Side-chain substitutions in a nanobody against a carrier domain protein

The starting design is a 120-residue nanobody modelled against a carrier domain-containing protein from the Rhizobium/Agrobacterium group. Its CDR3 loop runs alongside a target strand, while CDR1 and CDR2 rest mainly on a neighbouring helical surface. Every structure and binding outcome here is computed rather than measured.

Target sequence: MRPAEREVVFSKRALAATITGIDSDDGADDMIVGLSLGEAILFVAEEAGIGASNAHVSYGESRTLSYTDCLSVYRDFGLSLKADAKS

Starting nanobody: QVQLQESGGGLVQPGGSLRLSCAASGFTSKFLLESWVRQAPGEGREWVSSIMSKGGNTFYAKSVKGRFTIARDNVKNTLYLLMDSLKSDDTAVYYCAKVGYSGGRLRISWGQGTQVTVSS

In silico complex, binder last:
């Protein structure tokens, strides 16, 4: 992911996001809803870590971040994302 | 397998309060994210609130912020939703959902749901 793309993602951190690629109890794919894009990046990069390697973060109409994309944004903007989440 | 069971739903007048509980049983690994999601008849699932395990950060849908409080009792391993100032629009089945690890992947487990009805 290019530096300019990471900046665009960070600028959209308040948008609603969905984490997909999550298993359910019945074996079907499911999702985590309710987090902002910034919160979803923090969840993937910090809370879940490598266990989220098959997960994706979707936001906007058609934009999707891979696990590796989330790590890239976190490396650049993690402190700022954490400051936004602090309450 | 984790089994989740909600309780505390019921019929309440507008402006009333309820406390929902979600108890986990069976093999319980560390949960990373715990949530309440609701579904009104004929509608899709609507996210209500979440709490992260690390740091204890809480998050709320705009429609419930300031009225609902999510909390966790680590001793009882129980998730709560405290609902105040209830409105007819809050009428729904409320599900708890908890995310943890299973087989090296994230896994979400759902409860069976508890009915909340806000009606005069």
């Amino acid at each position: 992911m290019r530096p300019a793309e990471r900046e665009v993602v960070f600028s959209k951190r308040a948008l609603a996001a969905t984490i997909t690629g999550i298993d359910s109890d019945d074996g079907a794919d499911d999702m985590i809803v309710g987090l902002s894009l910034g919160e979803a990046i923090l969840f993937v990069a910090e809370e879940a870590g490598i266990g989220a390697s098959n997960a994706h973060v979707s936001y906007g109409e058609s934009r999707t971040l891979s696990y590796t994309d989330c790590l890239s944004v976190y490396r650049d903007f993690g402190l700022s994302l954490k400051a936004d989440a602090k309450s | 397998q984790v089994q989740l069971q909600e309780s505390g739903g019921g019929l309440v007048q507008p402006g009333g309060s309820l406390r929902l509980s979600c108890a986990a049983s069976g093999f319980t690994s560390k949960f990373l994210l715990e949530s309440w999601v609701r579904q009104a008849p004929g509608e899709g699932r609507e996210w209500v609130s979440s709490i992260m395990s690390k740091g204890g950060n809480t998050f709320y849908a705009k429609s419930v912020k300031g009225r609902f409080t999510i909390a966790r009792d680590n001793v009882k391993n129980t998730l709560y939703l405290l609902m105040d100032s209830l409105k007819s629009d809050d009428t729904a089945v409320y599900y708890c959902a908890k995310v943890g690890y299973s087989g090296g992947r994230l896994r979400i487990s759902w409860g069976q749901g508890t009915q909340v009805t806000v009606s005069s």

Numbering is sequential along each chain, with no antibody scheme. Binder residues L32, L33 and L106 gather around the target's F43, and CDR2 hydrogen-bonds to the target's E47. The binder's R105 and R107 form salt bridges with target D23 and D25. Each round makes substitutions in the best design so far, and only improvements are carried forward.

Round 1 tries S50W, and honestly, the prediction looks like a wash. The CDR2 serine only grazes target V33, whereas tryptophan lies against target L35 and E39. The binder's F59 loses its own contact with L35, so the larger ring may simply trade one contact for another.

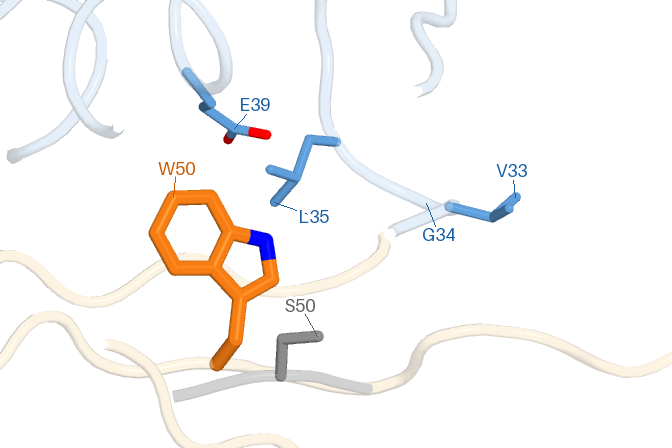
S50W beside target V33, L35 and E39, with the old side chain gray, the new one orange and target residues blue. In every panel, a dashed line is a polar contact in that particular model; the text counts only contacts that most of the models share.

Round 2 alters the binder by L106S, and its predicted grip loosens sharply. Leucine nestles among target I22, F43, A48, G51 and A52. The variant has no reliable modelled pose, but a small polar serine would plausibly leave this greasy pocket unfilled.

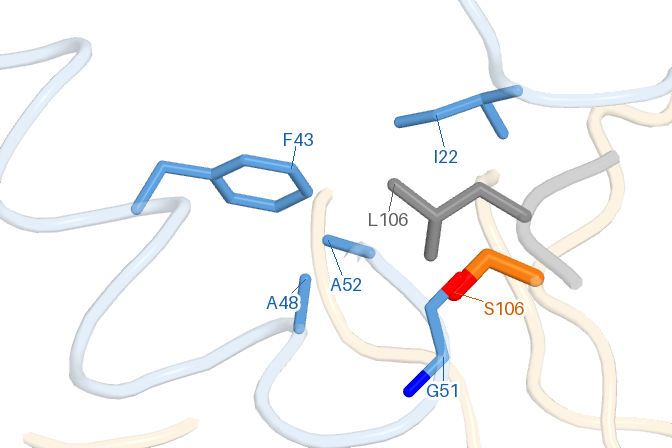
L106S among target I22, F43, A48, G51 and A52.

In round 3, the binder with L33I/F59W is a far weaker predicted hit than the best design so far. L33 originally touches target I32 and F43, and F59 touches target L35 and E39. The variant cannot be placed confidently, so the cause could be the altered branching, the bigger ring or both.

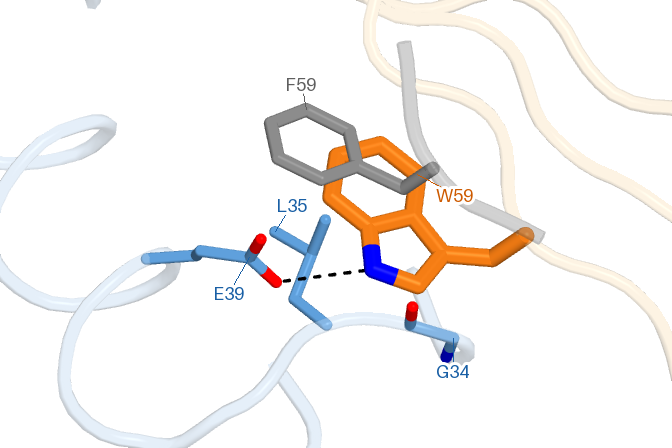
F59W near target G34, L35 and E39.

For this binder, round 4's Y101I/L106Y is predicted to hinder binding severely. Isoleucine cannot reproduce Y101's hydrogen bond to the backbone of target A48, and tyrosine may crowd the pocket that holds L106. With no dependable pose, both explanations remain guesses.

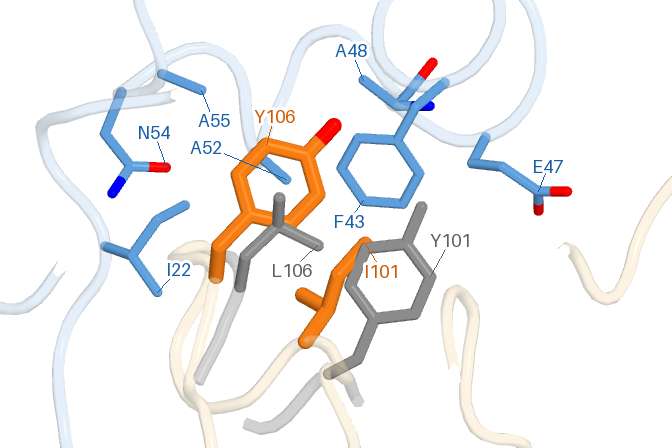
Y101I/L106Y with target I22, F43, A48 and A52.

Basically, G55S in round 5 pushes predicted binding upward. Glycine has no steady target contact, while serine brings a backbone hydrogen bond to target E47. The binder's M52 also settles against E47, although some other packing on target E47 and A48 is lost. Serine is less flexible than glycine and may steady CDR2 against the helix. G55S is carried forward.

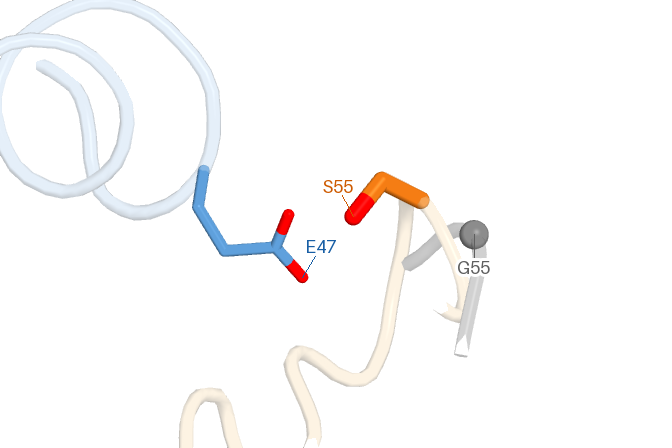
G55S next to target E47.

With L106F in round 6, predicted affinity falls steeply. Phenylalanine keeps most of leucine's neighbours and the backbone hydrogen bond with target D23, but the binder's R107 loses its salt bridge to target D25, and R105 lets go of target G21 and N54. The ring seems to fit only by disturbing the loop around it.

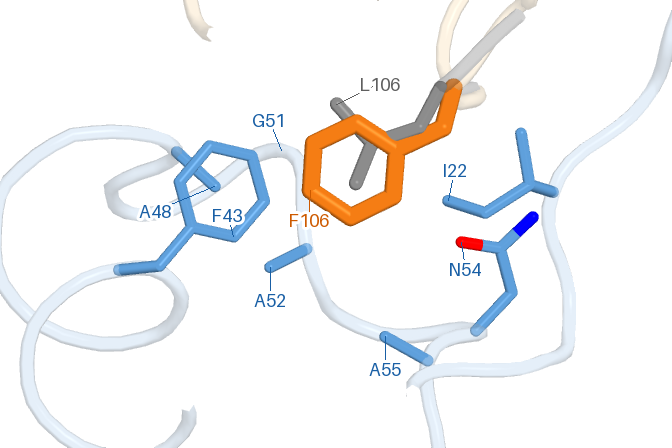
L106F among target I22, F43, A48 and A52.

Round 7's L33A mutant honestly looks like a big step backward in the prediction. Leucine spans target I32 and F43, a gap that alanine's methyl group is probably too short to bridge. No trustworthy pose emerges, but this lone substitution suggests that L33 matters in its own right.

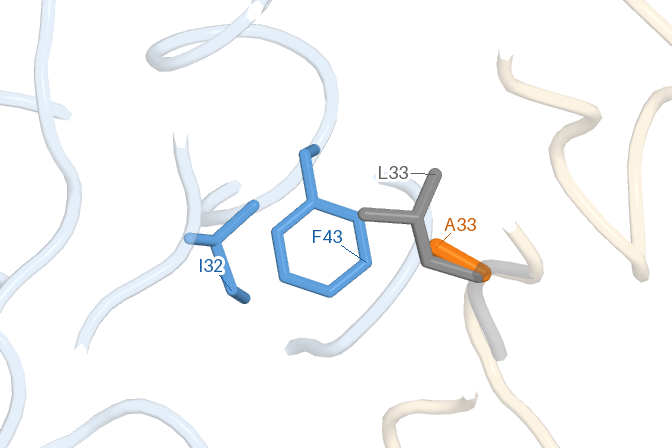
L33A laid onto the earlier design's pose, beside target I32 and F43.

Round 8 changes the binder by S55N/R105N, and its modelled hold becomes much looser. Beforehand, S55 bonds to target E47, while R105 pairs with target D23 and bonds to the backbone of target G21. Losing a positive charge beside an aspartate is a plausible cost, though the pose is uncertain and the two effects cannot be separated.

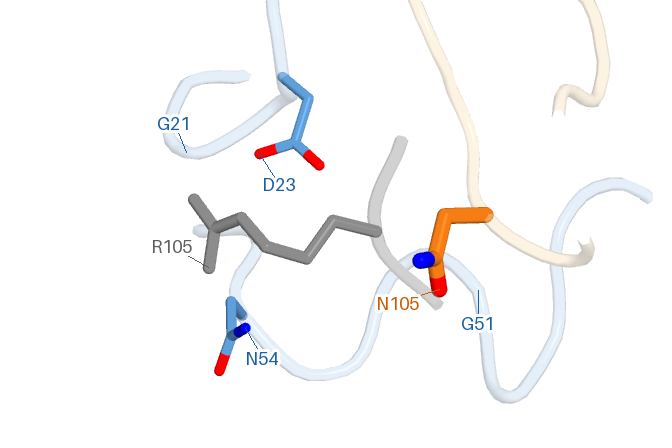
R105N near target G21, D23, G51 and N54.

Round 9's binder, with Y101F/R105V, is a much weaker computed hit than the best design so far. Phenylalanine keeps the contact with target G51 and adds A48, but valine merely brushes target D23, with no salt bridge. The binder's S55 also loses its bond to target E47. The missing arginine is the likelier cause, although it is not tested alone.

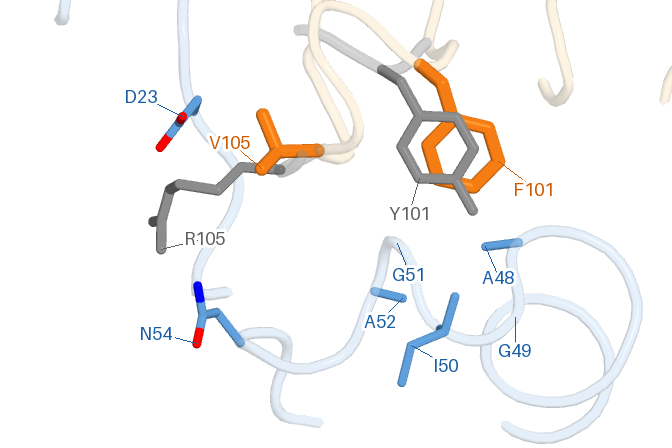
Y101F/R105V with target D23, A48, G51 and N54.

In round 10, R105K/I108L is expected to hinder binding. Lysine keeps the charge yet makes neither arginine's salt bridge to target D23 nor its bond to target G21. Leucine pairs with the target strand through its backbone but loses isoleucine's packing against target I22, S24 and D30. Side-chain shape appears to matter even between similar residues.

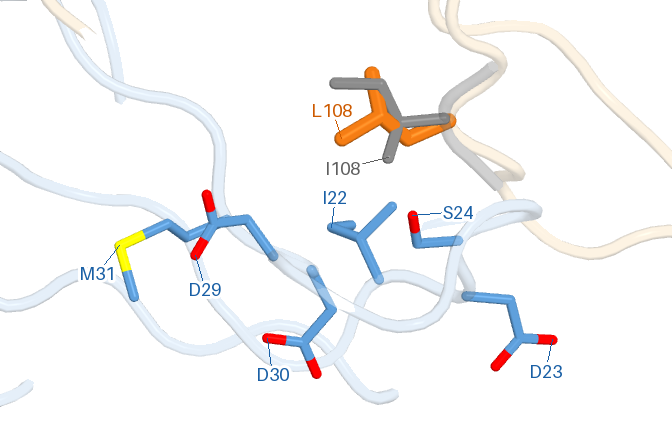
I108L beside target I22, D23, S24 and D30.

Round 11's G104T/R105K basically pushes computed binding downward. Threonine, like glycine, only skims target G51, and lysine again misses the bonds to target D23 and G21. Arginine's broad guanidinium group may reach partners that lysine cannot, though replacing glycine could also strain the loop.

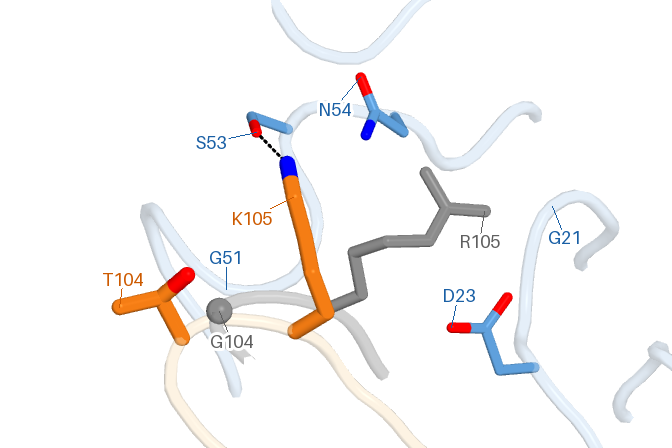
G104T/R105K near target G21, D23, G51 and N54.

With G104R/I108L in round 12, the expected affinity falls. The new arginine finds nothing beyond glycine's glancing contact with target G51. Leucine still touches target D30 but gives up I22 and S24, and the binder's R105 loses its bond to target G21. Isoleucine's branching, well suited to strands, may fit better here, but the substitution is again paired.

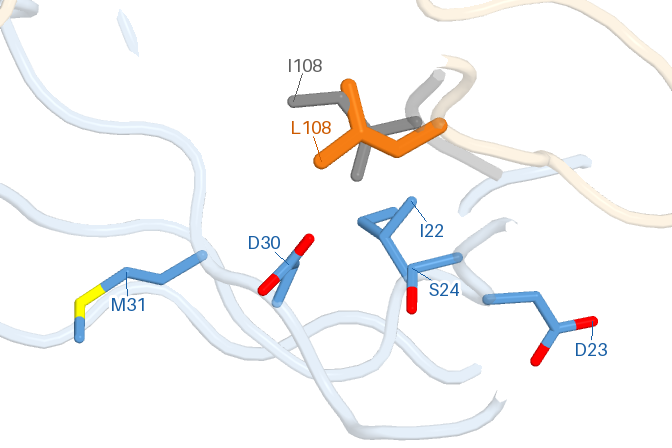
I108L with target I22, S24, D30 and M31.

Round 13 brings K54H/I108Y, which looks like a predicted step backward. Histidine keeps only part of lysine's hydrogen bonding to target E47. Tyrosine reaches target M31 and I32 but leaves S24, while the binder's S53 and R105 lose bonds to target E47 and G21, respectively. The new contacts apparently do not repay those losses.

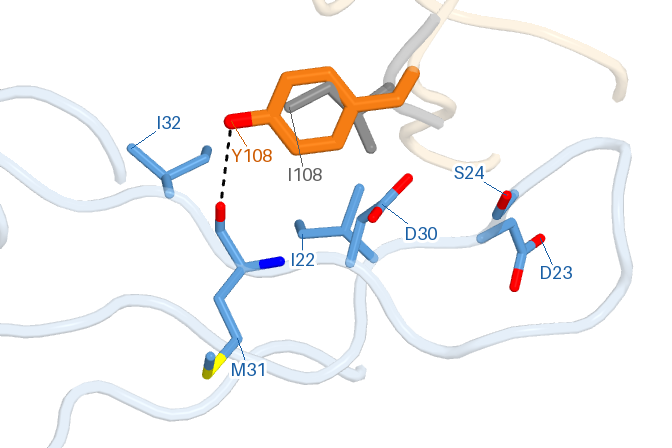
I108Y among target I22, S24, D30, M31 and I32.

Round 14 alters the binder by N57Y, and its predicted grip tightens greatly. Asparagine makes no lasting contact, whereas tyrosine lies against target L42, A85 and K86, and the binder's F59 now touches A85 too. The ring probably helps by covering more helical surface without displacing existing contacts. N57Y joins G55S in the best design so far.

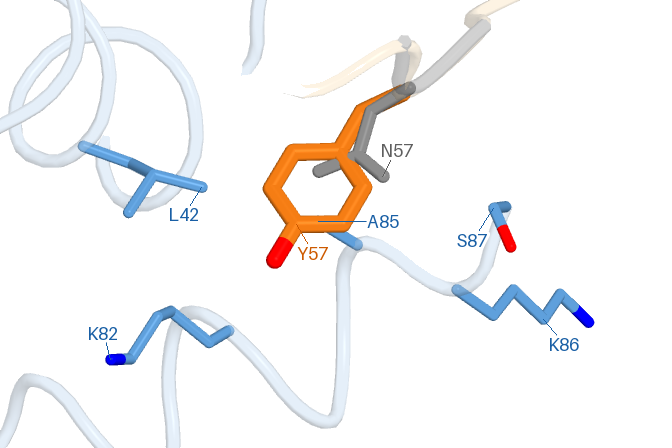
N57Y beside target L42, K82, A85 and K86.

In round 15, the binder with G100Y/Y101D is a stronger predicted hit than the best design so far. Y100 only brushes target D25, where glycine had no steady contact, and D101 gives up tyrosine's bond to target A48 and most of its contact with G51. The binder's L106 gains a backbone hydrogen bond with target G51, so the loop may settle differently, but the substituted residues' own contacts do not explain the gain. Both substitutions are kept.

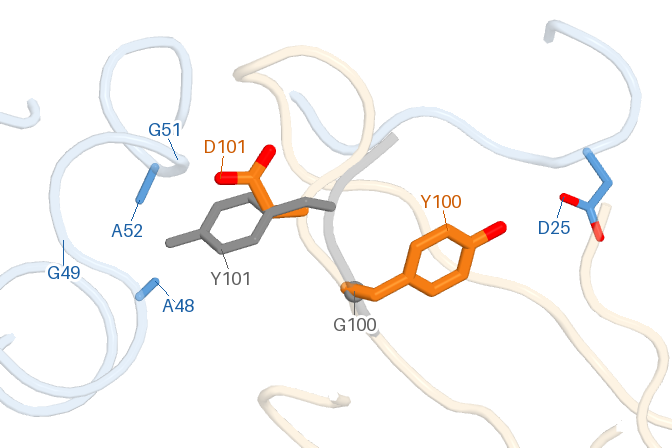
G100Y/Y101D near target D25, A48 and G51.

For this binder, L32V in round 16 is roughly neutral for predicted binding. Valine touches target F43 and A48 just as leucine does, so a shorter hydrophobic side chain seems sufficient. The design retains L32.

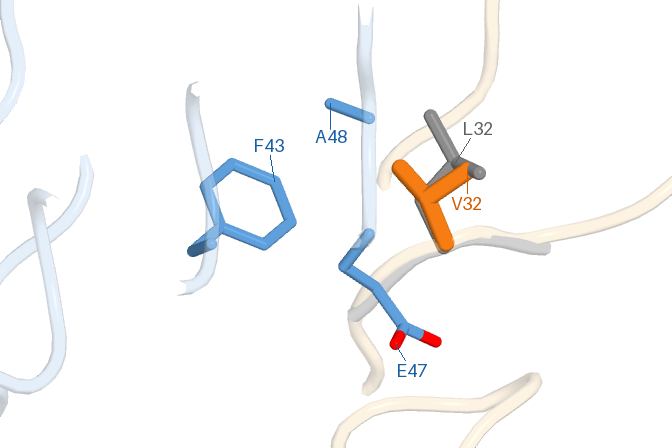
L32V beside target F43, E47 and A48.

Basically, M52F/Y57F in round 17 leaves computed binding about where it was. F52 keeps methionine's contacts with target L42, F43 and E47 and adds L35. F57 covers the same target residues as tyrosine, suggesting that the ring matters more than the hydroxyl. Neither substitution is kept.

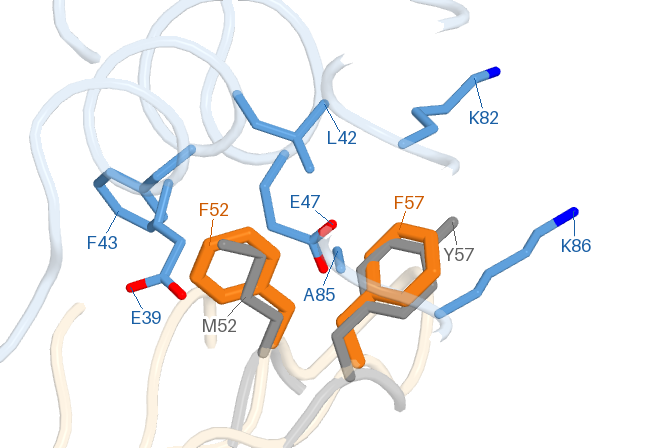
M52F/Y57F with target L42, F43, E47, A85 and K86.

With L106W in round 18, modelled affinity drops sharply. Tryptophan extends to target V44 and A55 but loses leucine's packing and backbone bond with target G51. Next door, the binder's R107 stops resting against target D23 and D25. As with phenylalanine, the extra bulk seems to unsettle the loop.

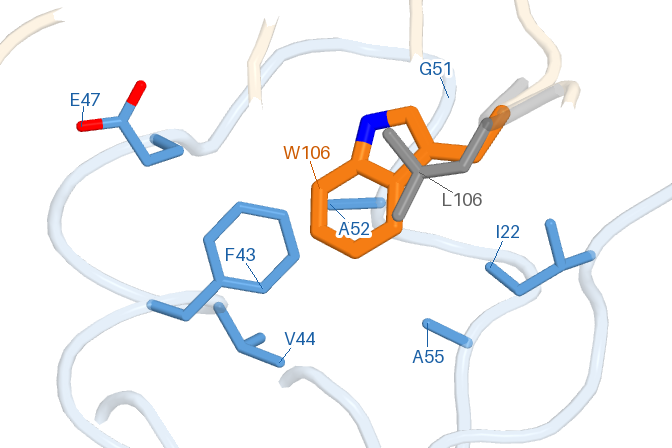
L106W among target I22, F43, V44, G51 and A55.

The best design overall carries G55S/N57Y/G100Y/Y101D. It is predicted to bind far better than the start, with a confidently modelled interface.

Its sequence: QVQLQESGGGLVQPGGSLRLSCAASGFTSKFLLESWVRQAPGEGREWVSSIMSKSGYTFYAKSVKGRFTIARDNVKNTLYLLMDSLKSDDTAVYYCAKVYDSGGRLRISWGQGTQVTVSS

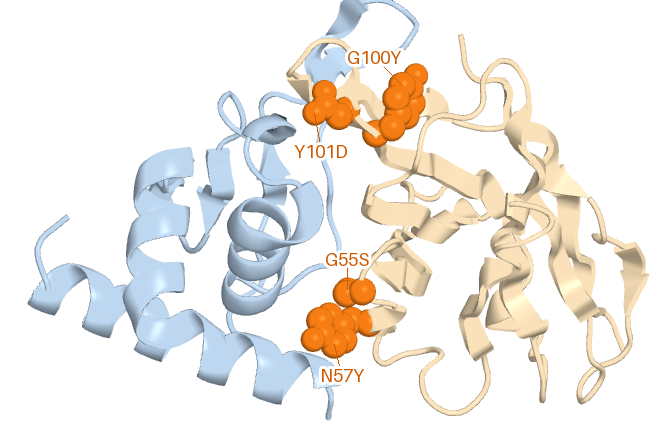
The whole final complex, with the target pale blue, the binder pale orange and the G55S/N57Y/G100Y/Y101D side chains as orange spheres.

Against this target, the predictions favor closely fitted hydrophobic side chains around the target's F43. That means leucine at binder position 106, where serine and aromatic rings fare badly, and leucine at 33, which should not be trimmed to alanine. Along the acidic target strand, they favor keeping the binder's R105 and I108, although those were only replaced in paired substitutions, and leaving R107's salt bridge undisturbed.

On the helical surface, they favor serine at binder position 55, beside target E47, and an aromatic ring at 57, against target L42, A85 and K86. The binder's Y100 and D101 are favored as a pair, while positions 32, 50 and 52 tolerate the hydrophobic alternatives tried. The main thing to avoid is bulk that gains contacts locally while pulling its neighbours away from the target.